# Mutating an antibody Fv against bacterial S-adenosylmethionine decarboxylase

The target is bacterial S-adenosylmethionine decarboxylase: MTKNQTSQELILNLYNCSLEVVSSKEKIQEFVDLLCPLIEMKKYGPLRIERFGQKSLFGEGYSFLQFIETSSVTGHLIEINEPKAYINIFSCQHFNAIKAAKFTKEFFKAKRIRKKIIYR

The starting Fv, with its heavy (HC) and light (LC) chains each numbered sequentially: VH: QVQLVQSGAEVKKPGASVKVSCKASGYTFIIYLIHWVRQAPGQGLEWIGKIRSDGKLKHFNQKFEDRATLTVDRSTSTVYMELSSLRSEDTAVYYCAKQEGDDLLYWGQGTTVTVSS VL: DIQMTQSPSSLSASVGDRVTITCRTSGNVHNDLAWYQQKPGKAPKLLIYNADNLADAVPSRFSGSGSGTDYTLTISSLQPEDFATYYCQHAYSHRWTFGGGTKVEIK

This is the structural model for those sequences.
Amino acid sequence: MTKNQTSQELILNLYNCSLEVVSSKEKIQEFVDLLCPLIEMKKYGPLRIERFGQKSLFGEGYSFLQFIETSSVTGHLIEINEPKAYINIFSCQHFNAIKAAKFTKEFFKAKRIRKKIIYR
Amino acid sequence: QVQLVQSGAEVKKPGASVKVSCKASGYTFIIYLIHWVRQAPGQGLEWIGKIRSDGKLKHFNQKFEDRATLTVDRSTSTVYMELSSLRSEDTAVYYCAKQEGDDLLYWGQGTTVTVSS
Amino acid sequence: DIQMTQSPSSLSASVGDRVTITCRTSGNVHNDLAWYQQKPGKAPKLLIYNADNLADAVPSRFSGSGSGTDYTLTISSLQPEDFATYYCQHAYSHRWTFGGGTKVEIK
Repeated sequence: MTKNQTSQELILNLYNCSLEVVSSKEKIQEFVDLLCPLIEMKKYGPLRIERFGQKSLFGEGYSFLQFIETSSVTGHLIEINEPKAYINIFSCQHFNAIKAAKFTKEFFKAKRIRKKIIYR
Repeated sequence: QVQLVQSGAEVKKPGASVKVSCKASGYTFIIYLIHWVRQAPGQGLEWIGKIRSDGKLKHFNQKFEDRATLTVDRSTSTVYMELSSLRSEDTAVYYCAKQEGDDLLYWGQGTTVTVSS
Repeated sequence: DIQMTQSPSSLSASVGDRVTITCRTSGNVHNDLAWYQQKPGKAPKLLIYNADNLADAVPSRFSGSGSGTDYTLTISSLQPEDFATYYCQHAYSHRWTFGGGTKVEIK
């Protein structure tokens, strides 16, 4: 056995993101549509994007959930003050987390990123 | 009970500008989005643009980008829409509306702008 | 920008009729489509959001359906108070668009 069969989670905190990106359903859809092929994951069903949190400390913003066969991509986007993105990519299989993190940083135009990779 | 109250009717000559106000009340939100939509007599709804209450996000229908200005006075919770270089076809009712989620849930009463020689 | 084409532009129907109004978009709006009702002299009122969800206090005779580029508003049993103009609208991108409207007249 030469392939990694361990479940894997990539946790991403993106700071100083583009407001135009974090506040756009079209851009969020594009992000997921490009990310999934990049990490060789097949979407299961439609991307769900919801805008809520009007009264929260972080203000109203988009959250998204994409089911992937045996996996998921979730995100919570913050528009108030410093635009931020909190993104989780979970897979029951190995995926290229370094490539995913690089793509995600570039897509959101984040000035700084924190990442954590967990093997389960 | 969110309320949007707009300034009164305006009569203008071609070439002038008009500035319509929209005062928001009845909620405690710091950040919100206000949209402007107009309706010429006998015509459909036409989206003009939107502004975030801190002024950091503005988008316009391409048709209005060179003539429409959106501003906000945070101290009075009032958004302003200014349309310059008025023509007779700008005669319309102008509505402000507050976005909730991805929808225009709360609407102002409308402001009639008449452009005539 | 995404264009919205409503049909028909107007229709006439009797109380109790089933009425169907369609909205076609020039690009996929991923169910980000709302329907508004507007009565003469009044601001529009939200009826349906996210293609098929009823807004608060909207009668159950109204329903929405569709996906991709093709969406439908249905009134299952037309009532006298449903005389109005109906508009579809998308919020998928930063630039929003309304459909041209459908005027429903009660015979």

All structures and binding effects here are computed estimates, untested by experiment.

## Design 1: LC Y92→R

LC Y92, in CDR-L3, lies against target K25, E26 and Q29 and shares a backbone hydrogen bond with E26. With arginine here, predicted binding drops.

Arginine touches K25 and hydrogen-bonds to Q29 but loses E26, while LC H30 stops packing against Q29. A flexible cation probably fits less well than a flat ring. The starting Fv remains the baseline.

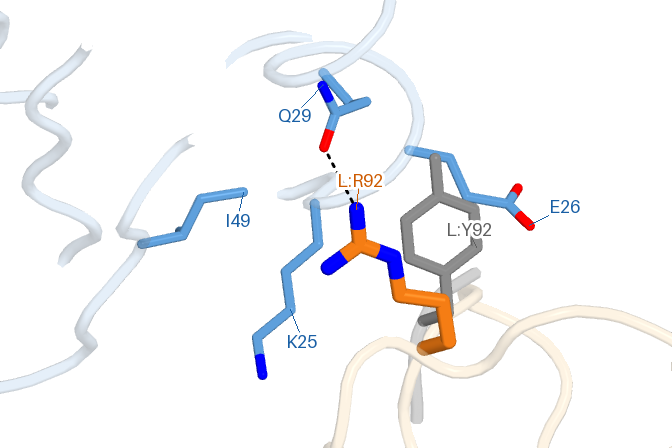
LC Y92→R near target K25, E26 and Q29, with the old side chain gray, the new one orange and target residues blue. The close-ups each come from a single predicted structure, whose polar contacts are dashed; the text goes by what most predictions agree on, which may be fewer bonds.

## Design 2: HC F29→L + LC S93→L

HC F29, in CDR-H1, rests on target loop residues Q54 and K55, and LC S93 touches target E26. Once both become leucine, the modeled interaction is severely undermined.

No reliable binding pose emerges, so contacts cannot show which mutation is responsible. Neither is kept.

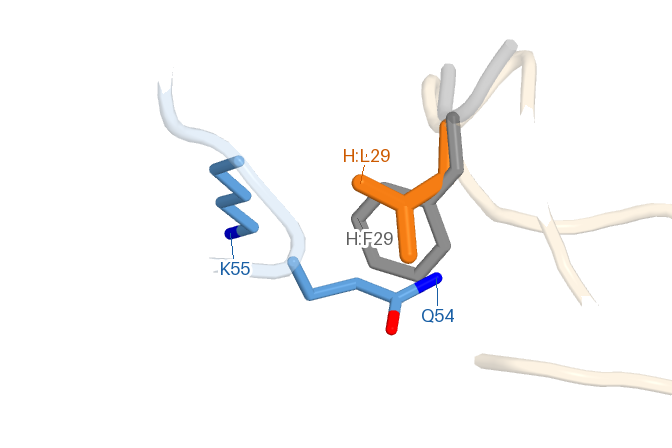
HC F29→L, overlaid on the baseline pose, beside target Q54 and K55.

## Design 3: LC Y92→F

This mutation removes the hydroxyl from the tyrosine covering target helix residues K25, E26 and Q29. The predicted binding outlook is positive.

Phenylalanine retains the packing and the backbone bond to E26. The ring appears sufficient, although the unchanged contacts do not explain the gain. This design becomes the baseline.

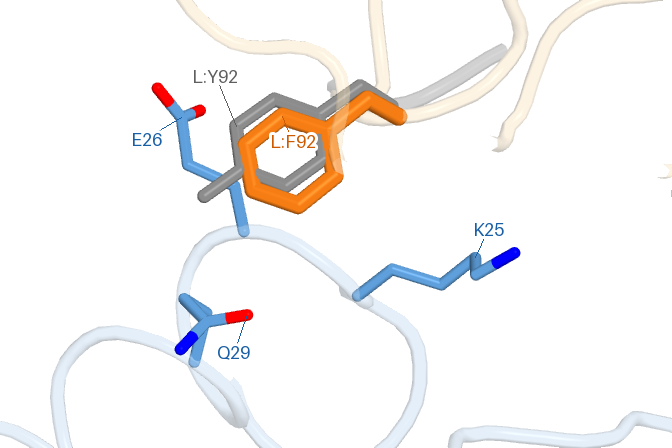
LC Y92→F with target K25, E26 and Q29.

## Design 4: HC D102→Q

HC D102, in CDR-H3, nestles against target K25 and Y62, forming a salt bridge with the first and a hydrogen bond with the second. With glutamine here, the target is expected to find the Fv a much looser partner.

Glutamine touches K25, R51 and Y62 and hydrogen-bonds to K25. That probably cannot replace the lost salt bridge and Y62 bond. Aspartate stays.

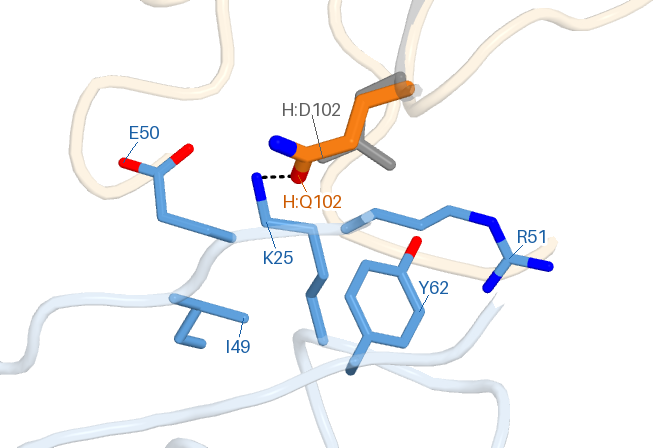
HC D102→Q among target K25, R51 and Y62.

## Design 5: HC L57→R

HC L57, in CDR-H2, makes a hydrophobic contact with target L19. Judged against the baseline, the computed effect of arginine is a reduction in binding.

Arginine still reaches L19, and LC H94 gains a hydrogen bond to target E20, but HC R52 loses its hold on target L19 and E79. The added positive charge may displace this neighbor. Leucine is retained.

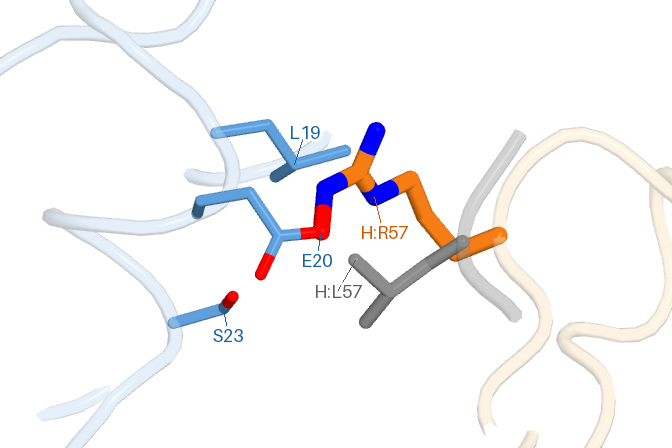
HC L57→R near target L19, E20 and S23.

## Design 6: LC D32→W

LC D32, in CDR-L1, sits against target K25 and forms a salt bridge with it. The prediction for tryptophan flags a possible affinity loss.

The ring contacts target K25 and I49, and the LC A91 backbone picks up a hydrogen bond to K25. These additions apparently fail to repay the lost charge pairing, so the baseline stands.

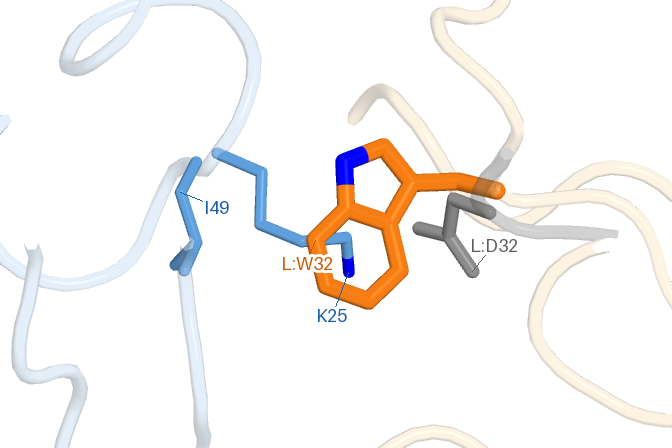
LC D32→W beside target K25 and I49.

## Design 7: HC I31→Y + HC R52→M

HC I31, in CDR-H1, touches target I80. HC R52, in CDR-H2, meets target L19, salt-bridges to E79 and hydrogen-bonds to its backbone. With both mutations, modeled binding falls sharply.

The Fv cannot be placed with confidence. Extra bulk at 31 or lost polar bonds at 52 could be responsible, and the pair is discarded.

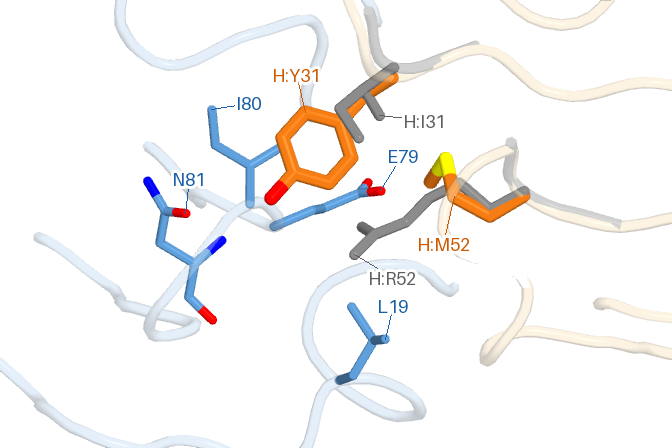
HC I31→Y + HC R52→M, overlaid on the baseline pose, near target L19, E79 and I80.

## Design 8: HC G101→P + HC D102→F

In CDR-H3, the HC G101 backbone hydrogen-bonds to target E60, while HC D102 engages target K25 and Y62. Once these mutations are made, the predicted interaction is greatly weakened.

Proline, which lacks a backbone NH, loses the E60 bond and only grazes target R51. Phenylalanine lies against target K25, E50, R51 and Y62 without aspartate's polar bonds. Packing seems a poor substitute here, and neither mutation advances.

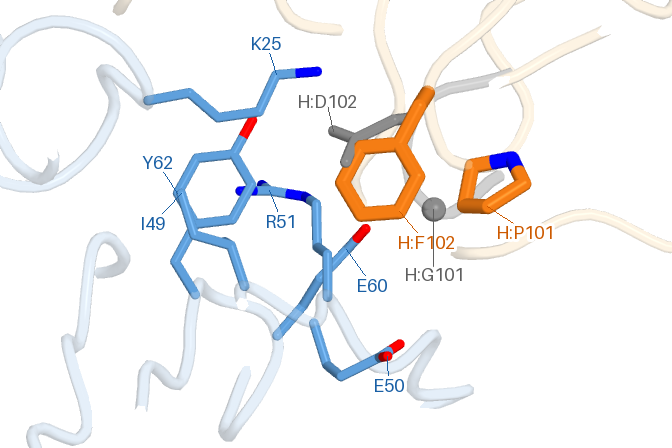
HC G101→P + HC D102→F among target K25, R51, E60 and Y62.

## Design 9: HC R52→K

Lysine preserves the charge of HC R52, which contacts target L19 and E79. The target is predicted to find this Fv an essentially unchanged partner.

The E79 salt bridge survives, but the L19 contact and backbone bond disappear, and lysine sits near the like-charged target R51. New contacts from HC I31 to target G59, and HC Y32 to target Q54 and E60, may compensate. The baseline keeps arginine.

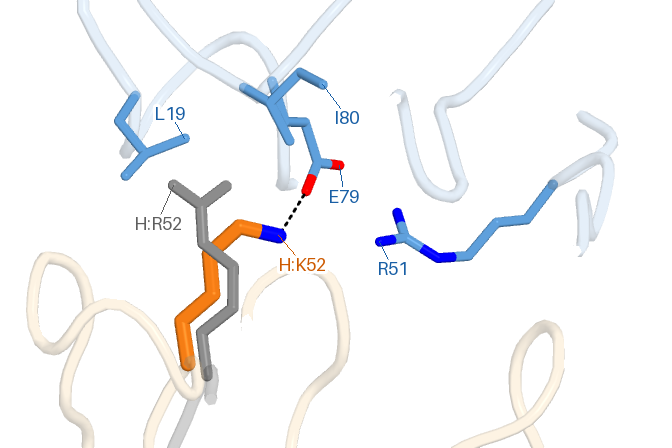
HC R52→K with target L19, R51 and E79.

## Design 10: HC I31→V + HC R52→H

Smaller residues replace HC I31, on target I80, and HC R52, on target L19 and E79. Relative to the baseline, the computed effect on binding is an improvement.

Valine touches E79 and I80, histidine keeps L19 and hydrogen-bonds to E79, and HC I30 now reaches I80. Compact side chains may let the loops settle closer, making the salt bridge dispensable. Neither mutation earns credit alone, and both enter the baseline.

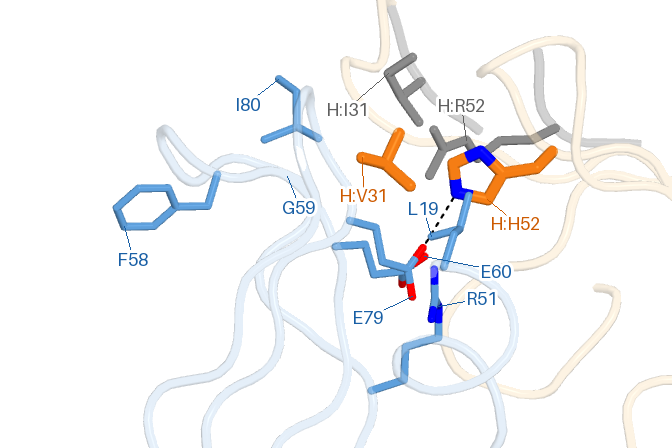
HC I31→V + HC R52→H near target L19, E79 and I80.

## Design 11: HC F29→R + LC H30→W

In this baseline HC F29 rests on target Q54, while LC H30, in CDR-L1, touches and hydrogen-bonds to target Q29. Modeling flags the pair for a possible loss of affinity.

Arginine finds no lasting contact, tryptophan touches Q29 without the hydrogen bond, and HC I30 leaves target I80. Either mutation could account for the decline, and both are dropped.

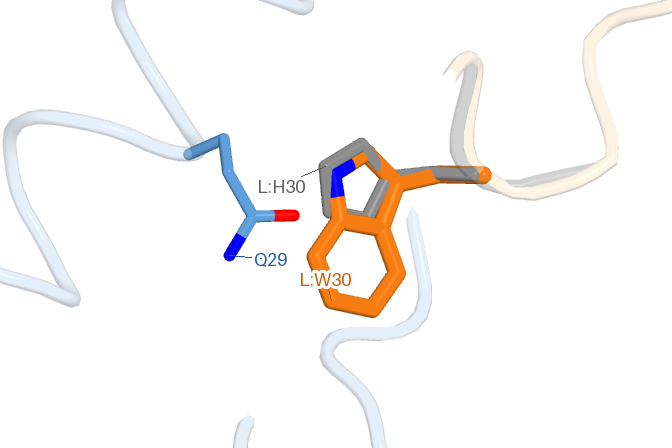
LC H30→W beside target Q29.

## Design 12: HC L33→A + HC G101→S

HC L33, in CDR-H1, only brushes target R51, and HC G101 bonds to target E60 through its backbone. The predicted binding outlook is strongly negative.

Serine keeps that bond, while alanine makes no stable contact. HC V31 loses target I80 and HC H52 loses target L19, although new contacts form with target E60 and S23. Leucine may support the neighboring loops, but its role is not isolated. The baseline is unchanged.

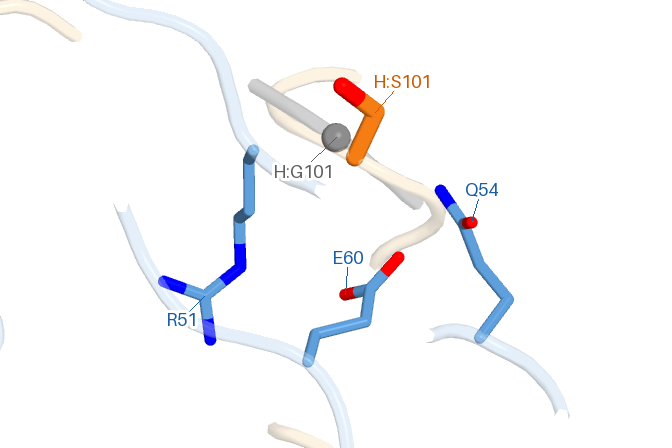
HC G101→S near target R51, Q54 and E60.

## Design 13: LC D32→H

LC D32 pairs its negative charge with target K25. If a largely neutral histidine takes its place, the Fv is expected to be a far looser partner.

There is no dependable pose to inspect. As with tryptophan, removing the acid beside K25 is the likely cause. Aspartate remains.

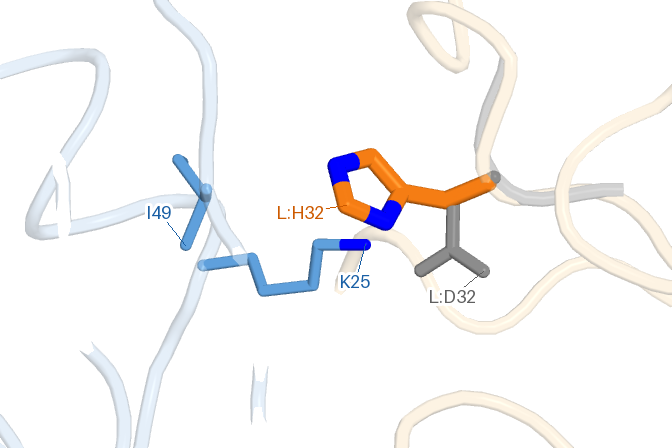
LC D32→H, overlaid on the baseline pose, with target K25 and I49.

## Design 14: HC V31→H + HC D102→E

HC V31 contacts target E79 and I80, and HC D102 bonds to target K25 and Y62. Against the baseline, the modeled effect is a large reduction in binding.

Histidine touches I80 and hydrogen-bonds to E79. Glutamate keeps the K25 salt bridge but loses the Y62 hydrogen bond, and HC H52 slips off target L19. The longer acid, the bulkier residue 31 or both may fit poorly. Neither is adopted.

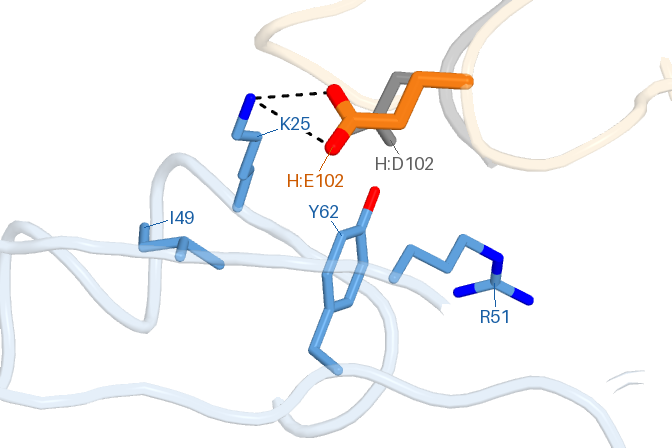
HC D102→E among target K25, R51 and Y62.

## Design 15: HC G101→K + LC S93→T

HC G101 supplies the backbone bond to target E60, and LC S93, in CDR-L3, lies against target E26. The prediction flags a possible affinity gain.

Both contacts persist, so they do not explain the result. Lysine might complement the charge of E60, or threonine might stiffen its loop. The two join the baseline together.

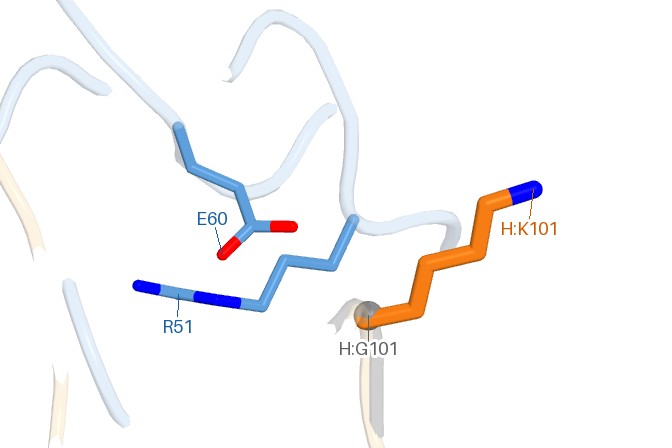
HC G101→K near target R51 and E60.

## Design 16: HC F29→S + LC H94→T

HC F29 covers target Q54 and K55. LC H94, in CDR-L3, touches target S23 and S24 and hydrogen-bonds to the E20 backbone. Once both are replaced, the computed interaction is badly undermined.

Serine hydrogen-bonds to the Q54 backbone but loses K55, threonine merely skims S24, and HC K101 loses its bond to target E60. The smaller residues probably leave too much surface uncovered. Both rings stay.

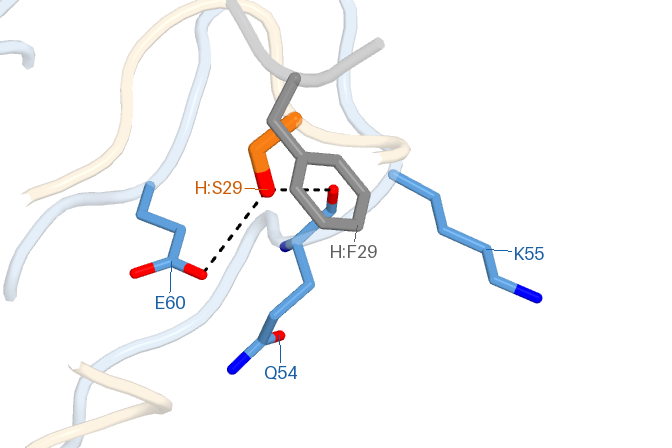
HC F29→S with target Q54, K55 and E60.

## Design 17: HC D102→L

Leucine resembles HC D102 in shape but lacks the carboxylate that bonds to target K25 and Y62. The modeled binding outlook is negative.

Leucine touches target K25 and R51 and leaves Y62. Lost polar bonds are again the likely cause, though the contacts do not explain why glutamine fares worse. The baseline holds.

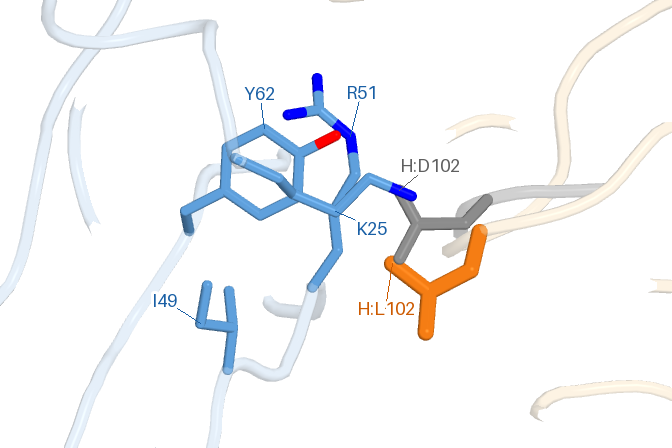
HC D102→L among target K25, R51 and Y62.

## The resulting Fv

Design 15 is the best overall, with far better predicted binding than the starting Fv and a confidently modeled interface. It carries HC I31→V + HC R52→H + HC G101→K + LC Y92→F + LC S93→T.

Its sequence is: VH: QVQLVQSGAEVKKPGASVKVSCKASGYTFIVYLIHWVRQAPGQGLEWIGKIHSDGKLKHFNQKFEDRATLTVDRSTSTVYMELSSLRSEDTAVYYCAKQEKDDLLYWGQGTTVTVSS VL: DIQMTQSPSSLSASVGDRVTITCRTSGNVHNDLAWYQQKPGKAPKLLIYNADNLADAVPSRFSGSGSGTDYTLTISSLQPEDFATYYCQHAFTHRWTFGGGTKVEIK

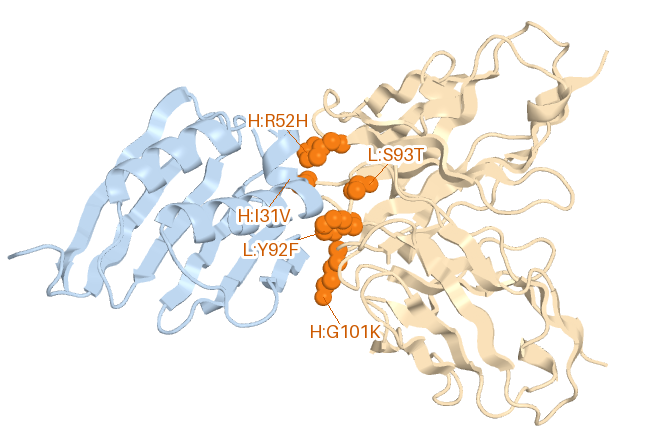
The whole complex, with the target pale blue, the Fv pale orange and side chains that differ from the start as orange spheres.

## What this target wants from a binder

The predictions most clearly favor two aspartates around target K25: LC D32 and HC D102, which also hydrogen-bonds to target Y62. Along the helix bearing K25, E26 and Q29, they favor an aromatic ring at LC 92, preferably phenylalanine.

Near target L19, E79 and I80, they favor hydrophobic HC L57 and the compact pair of HC V31 and HC H52. HC K101, with its backbone bond to target E60, is favored together with LC T93. The rings of HC F29, LC H30 and LC H94 also seem worth keeping, though that evidence comes only from paired mutations.

The predictions argue against trading either aspartate for neutral bulk, placing arginine at HC 57 or LC 92, and assuming that a side chain touching more of the target will bind it better.